Target, a ferrous iron transporter FeoA-like domain-containing protein from Desulfobacterales: MNTKALTQLASGTNSRIVRIRGGHHFLSRVTSIGFTIGTPVLVLQNYRRLPLLVYLRDTQVAIDRREAEKIYVDET

Starting minibinder: PLPPAERRRRRMRELLRVYGRAVLDAKQAGQVSEEVGFRFVPAEDTPPEVRRDLRALEERYVRILNNPDAEAIMAAIEAADAAQ

Folding the sequences together gives this model.
Amino acid sequence: MNTKALTQLASGTNSRIVRIRGGHHFLSRVTSIGFTIGTPVLVLQNYRRLPLLVYLRDTQVAIDRREAEKIYVDET
Amino acid sequence: PLPPAERRRRRMRELLRVYGRAVLDAKQAGQVSEEVGFRFVPAEDTPPEVRRDLRALEERYVRILNNPDAEAIMAAIEAADAAQ
């Protein structure tokens, strides 16, 4: 439907993780922080020069934009 | 052009200022929980020295964001950066 990479969401957008692409090292790292299928994610700040700032599972996460491109979400 | 170490310090200050303000505003708006964690997910090719600095910054963020005086602390950081 409206599935897009996490980096495509504007600041303030609520979403839900639907897919994560990448190798097992990447998946293991981001899963341990809470990036799992079905997890709600709020984009706190999306300024193109900076890592993407998101909120999930009571944690703020500043994620590199190249890594965030591998995380796919639906807006909620 | 600035020396590499000074560029890194300026970048760390920028990250502290920008993200600290964003999270504090979100807490005040009720968008995130009052007690919060903070983590970086840096690029895979991030140098070890930078990864170490980012881990130290995570710890500093958590101390600042959960401090009862967080707004005053952030205002001081912002004022110091403006003086540059």

The site includes a target strand (Thr59 to Ile63), neighbouring strand residues Leu44, Gln45, Leu53 and Tyr55, a loop carrying Leu50 and Pro51, and helical residues such as Arg29 and Arg66. The binder lays its first helix against Leu50, Pro51 and Leu53, and pairs its own strand with the target's. All structures and binding outcomes here are computed, and none has been tested by experiment.

Each variant alters the working design, which is initially the starting binder.

## Variant 1: helix, loop and strand

Problem: Does the binder hold the target less or more avidly with alanine 22 to glutamine, valine 23 to glutamine, valine 32 to leucine and valine 41 to threonine?

Solution: Far less avidly, by prediction. No reliable pose emerges. Binder Val23 and Val41 originally rest on target Gln60 and Ile63, so making them polar may be costly, but no change is tested alone.

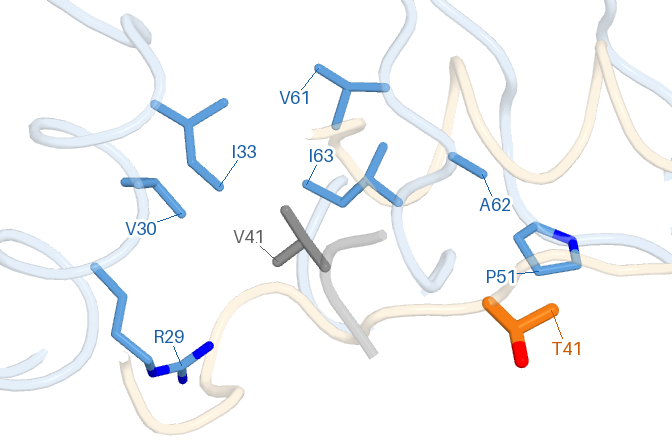
Valine 41 to threonine, overlaid on the earlier pose near target Ile33 and Ile63, with the old side chain gray, the new orange and the target blue. Only one of the repeated predictions is pictured each time, with dashes for its possible hydrogen bonds; the text follows the consensus of the predictions, so the two can differ.

## Variant 2: position 19

Problem: Does binding get worse or better with tyrosine 19 to lysine, in the first helix?

Solution: Worse, the model suggests. Lysine keeps the hydrogen bond to target Pro51's backbone and adds one to Gln45, but gives up Leu53 and Ala62. A ring probably covers that nonpolar patch better.

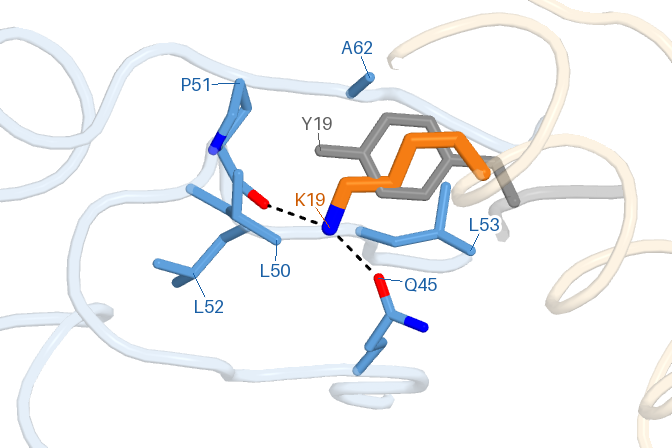
Tyrosine 19 to lysine near target Gln45, Pro51 and Leu53.

## Variant 3: positions 14, 22, 41 and 45

Problem: Is binding lost with glutamate 14 to aspartate, alanine 22 to arginine, valine 41 to glycine and aspartate 45 to serine?

Solution: Yes, predicted binding declines steeply. Binder Arg22 gains a hydrogen bond to target Leu44's backbone, but Gly41 loses Ile63 and the backbone pairing with Asp64, while Ser45 drops the salt bridge to Arg66. The losses may add up.

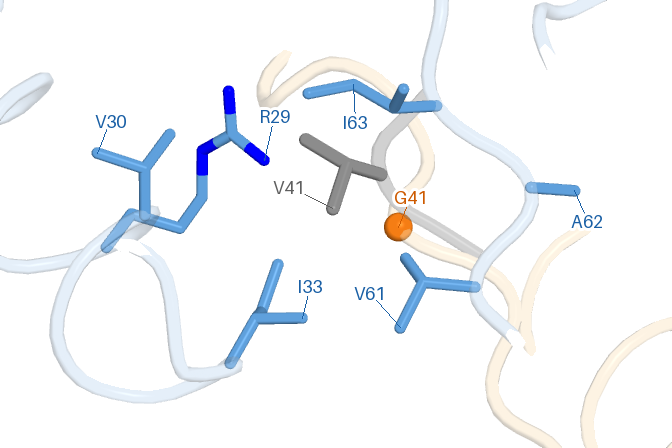
Valine 41 to glycine near target Ala62 and Ile63.

## Variant 4: position 32

Problem: Is the valine 32 to arginine variant a less or more avid binder?

Solution: Less avid, as modelled. The binder's loop valine nestles against target Leu44 and Tyr55, whereas arginine finds no lasting partner. A long, charged side chain seems ill suited to this hydrophobic spot.

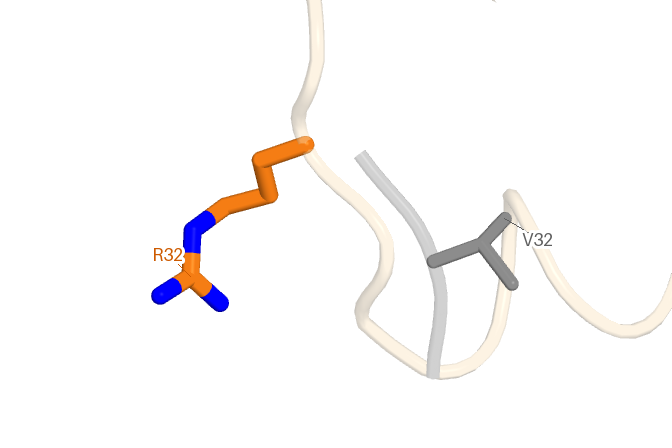
Valine 32 to arginine, with the old binder overlaid on the new pose.

## Variant 5: loop and strand

Problem: What happens to binding with valine 32 to leucine, serine 33 to alanine, valine 36 to leucine and arginine 39 to lysine?

Solution: It is predicted to get much worse. These positions normally meet target Leu44, Tyr55 and the paired strand, but the variant has no dependable pose to explain the result. Variant 1 also carries Leu32, which is suggestive but not proof.

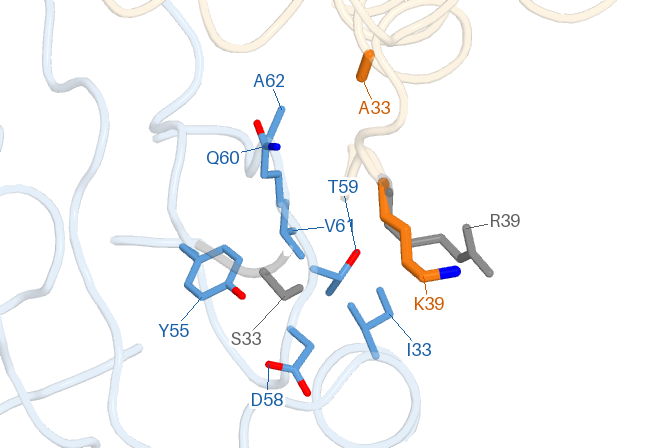
Arginine 39 to lysine and serine 33 to alanine near target Tyr55 and Gln60.

## Variant 6: position 31

Problem: Is binding lost with glutamine 31 to tyrosine, in the binder's loop?

Solution: Yes, computed binding falls sharply. Glutamine only grazes the target, while tyrosine settles on its Leu44. The pose shifts, however, and binder Tyr19 and Val23 lose contacts, so the ring may gain its place at the helix's expense.

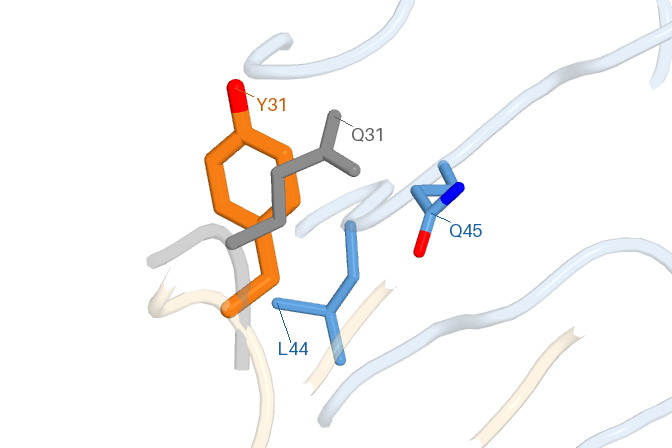
Glutamine 31 to tyrosine near target Leu44 and Gln45, with the old binder overlaid on the new pose.

## Variant 7: position 43

Problem: Does alanine 43 to phenylalanine, just past the strand, make binding less or more avid?

Solution: About equally avid, by prediction. The ring keeps target Asp64 and reaches Arg66, but binder Asp45 loses its salt bridge to that arginine. The effects may cancel, and alanine stays.

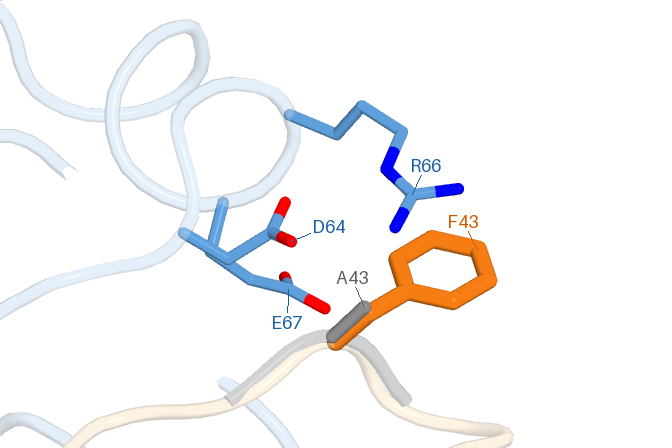
Alanine 43 to phenylalanine near target Asp64 and Arg66.

## Variant 8: position 26

Problem: Does binding get worse or better with alanine 26 to isoleucine, in the first helix?

Solution: Worse, in the model. Isoleucine presses on target Leu44, which alanine only brushes, but binder Val18 leaves Leu50 and Phe38 leaves Leu53. The added bulk may unseat these contacts.

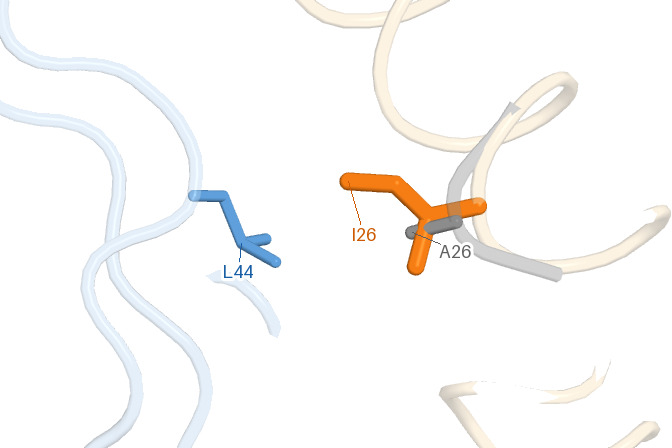
Alanine 26 to isoleucine beside target Leu44.

## Variant 9: position 65

Problem: Is binding lost with leucine 65 to threonine, in the second helix?

Solution: Yes, a large decline is predicted. Neither residue holds the target, so direct contacts cannot explain it. Leucine may support the binder's fold, as binder Ser33 loses its backbone hydrogen bond to target Tyr55.

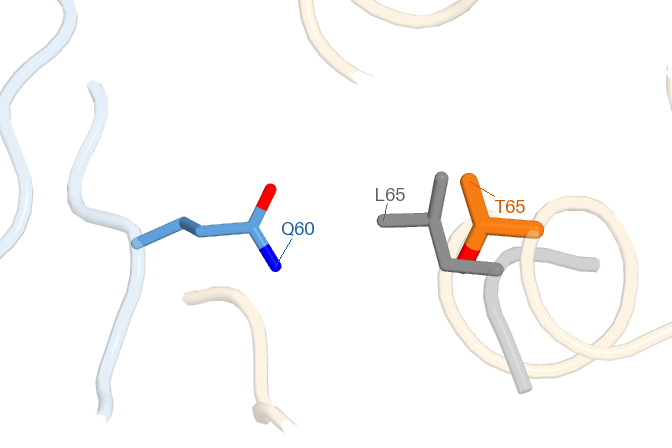
Leucine 65 to threonine, with target Gln60.

## Variant 10: positions 14, 18, 36 and 65

Problem: Is binding less or more avid with glutamate 14 to aspartate, valine 18 to leucine, valine 36 to isoleucine and leucine 65 to aspartate?

Solution: Much less avid, as computed. Binder Leu18 and Ile36 touch more of the target, yet hydrogen bonds to its Pro51 and Tyr55 disappear. A polar residue at 65 is again a suspect, though not isolated here.

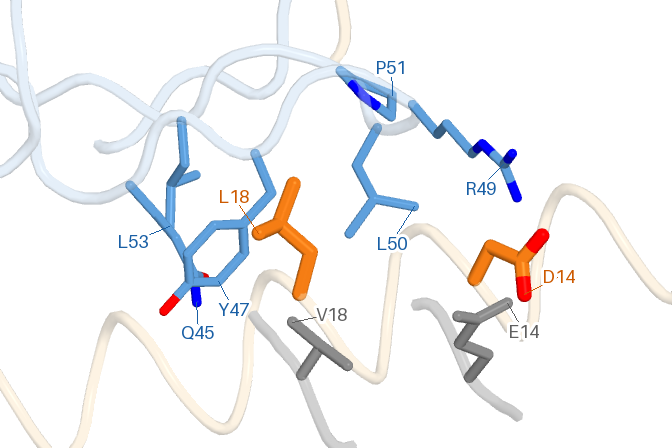
Valine 18 to leucine and glutamate 14 to aspartate near target Leu50 and Pro51.

## Variant 11: position 15

Problem: Does binding get worse or better with leucine 15 to methionine, in the first helix?

Solution: Better, the prediction says. Leucine makes no lasting contact, whereas the longer, flexible methionine reaches target Leu50 and Pro51, probably burying more nonpolar surface. Binder Val18 also gains target Gln45 and Tyr47. This becomes the working design.

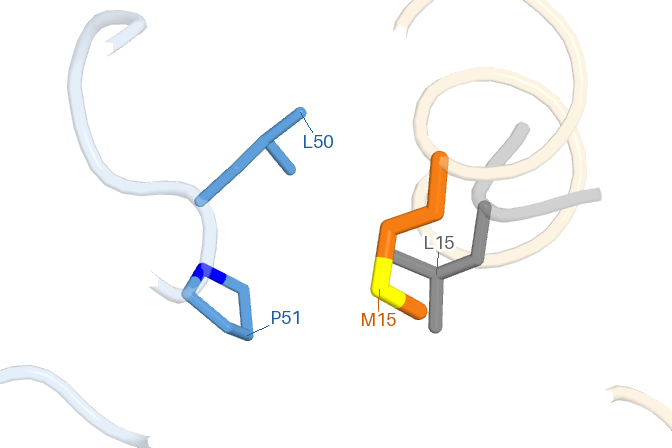
Leucine 15 to methionine beside target Leu50 and Pro51.

## Variant 12: position 44

Problem: Is binding lost with the loop change glutamate 44 to tyrosine?

Solution: No, modelled binding is preserved. The hydrogen bond to target His25 and salt bridge to Arg29 go, while the backbone bond to Glu67 remains. Those side-chain links seem dispensable, but without a gain, glutamate stays.

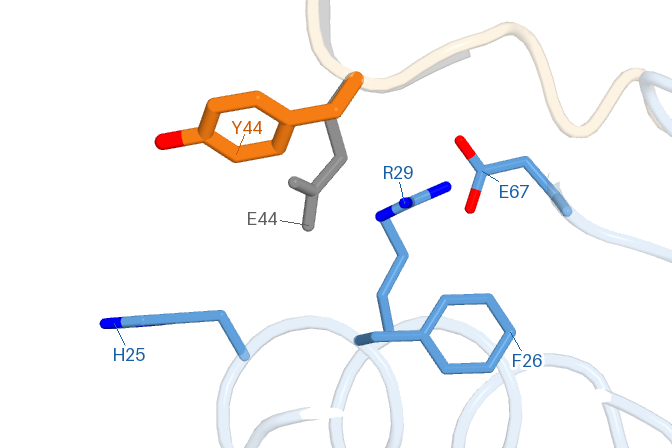
Glutamate 44 to tyrosine near target His25, Arg29 and Glu67.

## Variant 13: strand and following loop

Problem: How avid is binding with phenylalanine 38 to histidine, arginine 39 to proline, alanine 43 to valine and glutamate 44 to serine?

Solution: Far less avid, by prediction. The pose moves, binder His38 loses the target, and position 39 no longer pairs with target Gln60 and Ala62. Proline lacks a backbone amide hydrogen, making it a plausible but unproven cause.

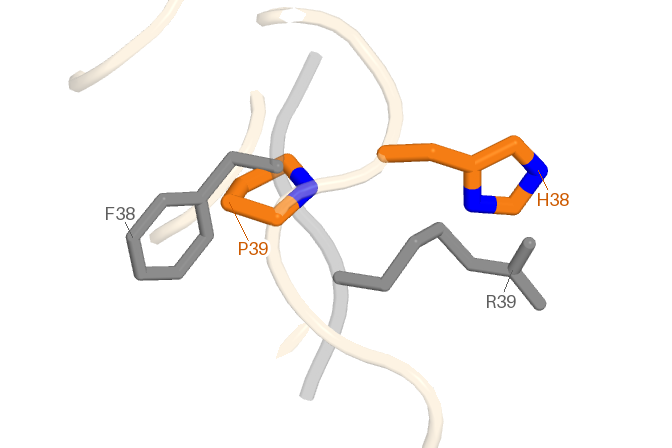
Arginine 39 to proline and phenylalanine 38 to histidine, with the old binder overlaid on the new pose.

## Variant 14: position 41

Problem: Does binding get worse or better with valine 41 to leucine, in the strand?

Solution: Most likely neither, according to the model. Leucine keeps the backbone pairing and target Ile33 and Ile63, and adds Val30, but contacts with Leu44 and Glu67 lapse elsewhere. Either hydrophobic residue seems to fit, and valine stays.

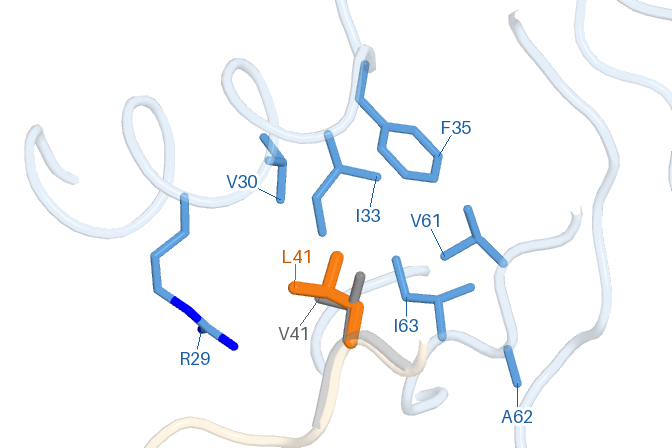
Valine 41 to leucine near target Val30, Ile33 and Ile63.

## Variant 15: positions 19, 22, 23 and 45

Problem: Is binding lost with tyrosine 19 to phenylalanine, alanine 22 to leucine, valine 23 to phenylalanine and aspartate 45 to asparagine?

Solution: Yes, predicted binding declines. Binder Leu22 gains target Leu53, but Phe19 loses Pro51 and neutral Asn45 forfeits the Arg66 salt bridge. Binder Val18 and Val32 also lose contacts, so the cause is unresolved.

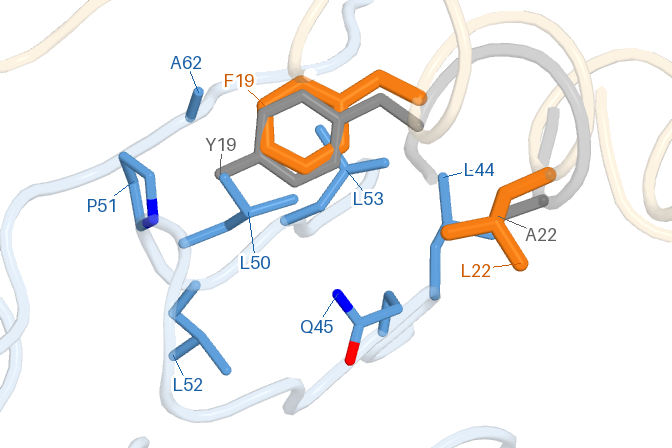
Tyrosine 19 to phenylalanine and alanine 22 to leucine near target Gln45 and Leu53.

## Variant 16: positions 18, 19, 23 and 37

Problem: Is binding less or more avid with valine 18 to phenylalanine, tyrosine 19 to histidine, valine 23 to phenylalanine and glycine 37 to threonine?

Solution: Far less avid, as modelled. Binder Thr37 adds a hydrogen bond to target Thr59, but His19 loses Ala62 and Met15 loses Leu50. Together, the new rings may seat the helix poorly.

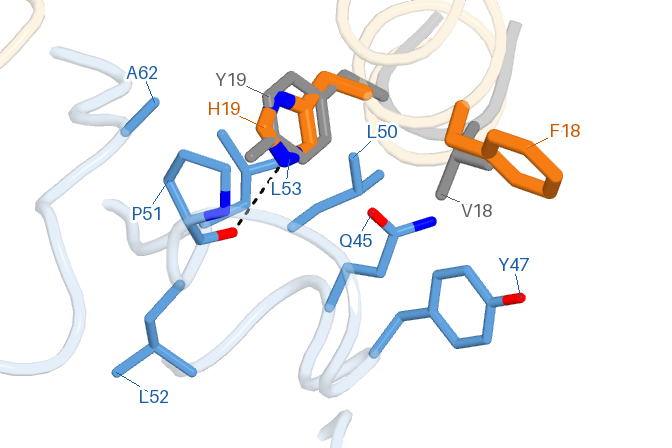
Tyrosine 19 to histidine and valine 18 to phenylalanine near target Leu50 and Pro51.

## Variant 17: position 19

Problem: Does binding get worse or better with tyrosine 19 to phenylalanine alone?

Solution: Better, by prediction. The ring still covers target Leu50, Pro51, Leu53 and Ala62, losing its hydrogen bond to Pro51. Nonpolar packing seems to matter more than that bond, and variant 15's decline probably involves its other changes. Phe19 joins the working design.

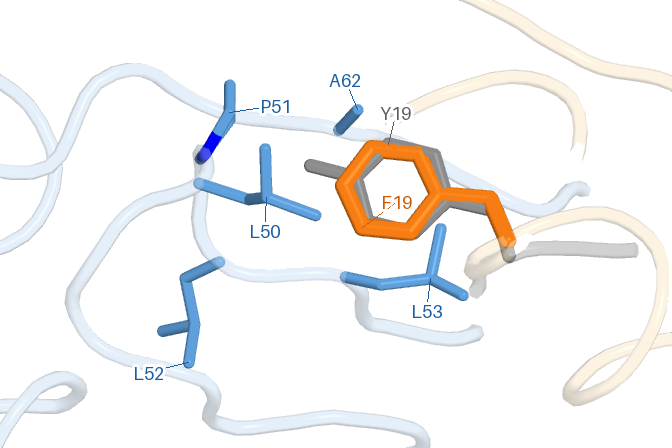
Tyrosine 19 to phenylalanine near target Pro51, Leu53 and Ala62.

## Variant 18: position 33

Problem: Is binding lost with the loop change serine 33 to glutamate?

Solution: Yes, computed binding declines. The backbone bond to target Tyr55 survives, but glutamate lies against target Asp58, where the negative charges probably repel. Binder Val32 also loses target Leu44.

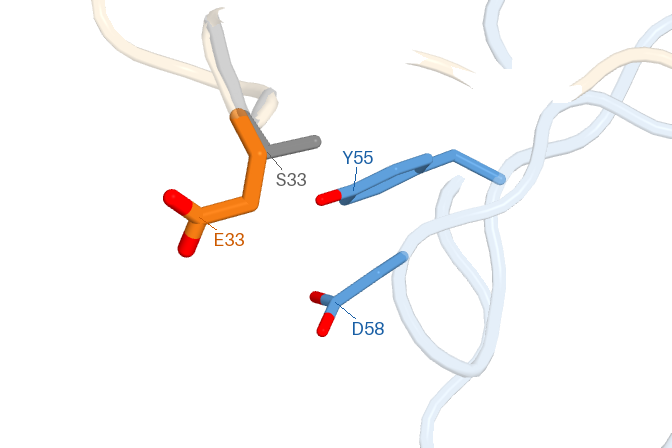
Serine 33 to glutamate near target Tyr55 and Asp58.

## Variant 19: positions 28, 37, 38 and 39

Problem: Is binding less or more avid with glutamine 28 to arginine, glycine 37 to arginine, phenylalanine 38 to leucine and arginine 39 to lysine?

Solution: More avid, by prediction, and all four are kept. Binder Arg37 adds a hydrogen bond to target Asp58's backbone and leans on Thr59. Leu38 retains only target Gln60, Lys39 preserves the strand pairing, and Arg28 makes no lasting contact. Arg37 may drive the gain, but is not tested alone.

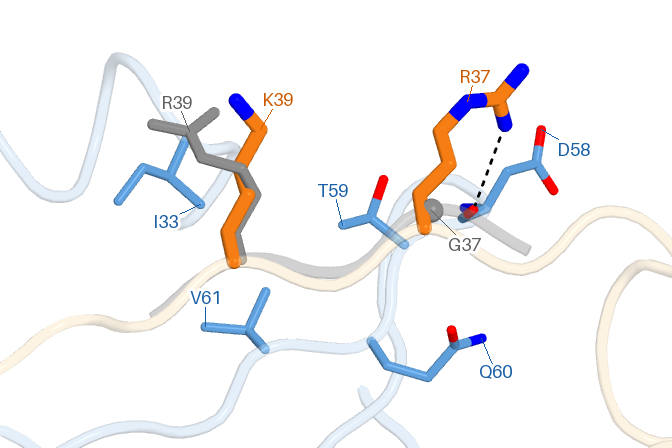
Arginine 39 to lysine and glycine 37 to arginine near target Asp58, Thr59 and Gln60.

## What the target wants

The best design combines variants 11, 17 and 19, and is predicted to bind far better than the start: PLPPAERRRRRMREMLRVFGRAVLDAKRAGQVSEEVRLKFVPAEDTPPEVRRDLRALEERYVRILNNPDAEAIMAAIEAADAAQ

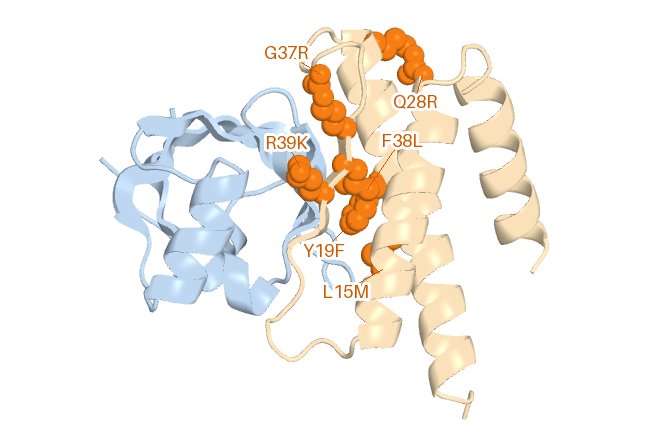
The final complex, with the target pale blue, the binder pale orange and the changed side chains as orange spheres.

The predictions favor nonpolar cover for target Leu50, Pro51, Leu53 and Ala62, supplied by binder Met15 and Phe19 with Val18 alongside. They also favor unbroken backbone pairing between binder positions 37, 39 and 41 and target Gln60, Ala62 and Asp64. Valine or leucine suits position 41, and arginine at 37 works as part of its group. In the binder's loop, compact Val32 and neutral Ser33 suit the surface around target Tyr55, while positions 43 and 44 each tolerate a ring.

The predictions disfavor lysine at binder position 19, arginine at 32, negative charge at 33, added bulk at 26 or 31, and polar replacements for Leu65. Proline in the strand is also suspect. Throughout, a new contact tends to help only when the helix and strand keep their seats.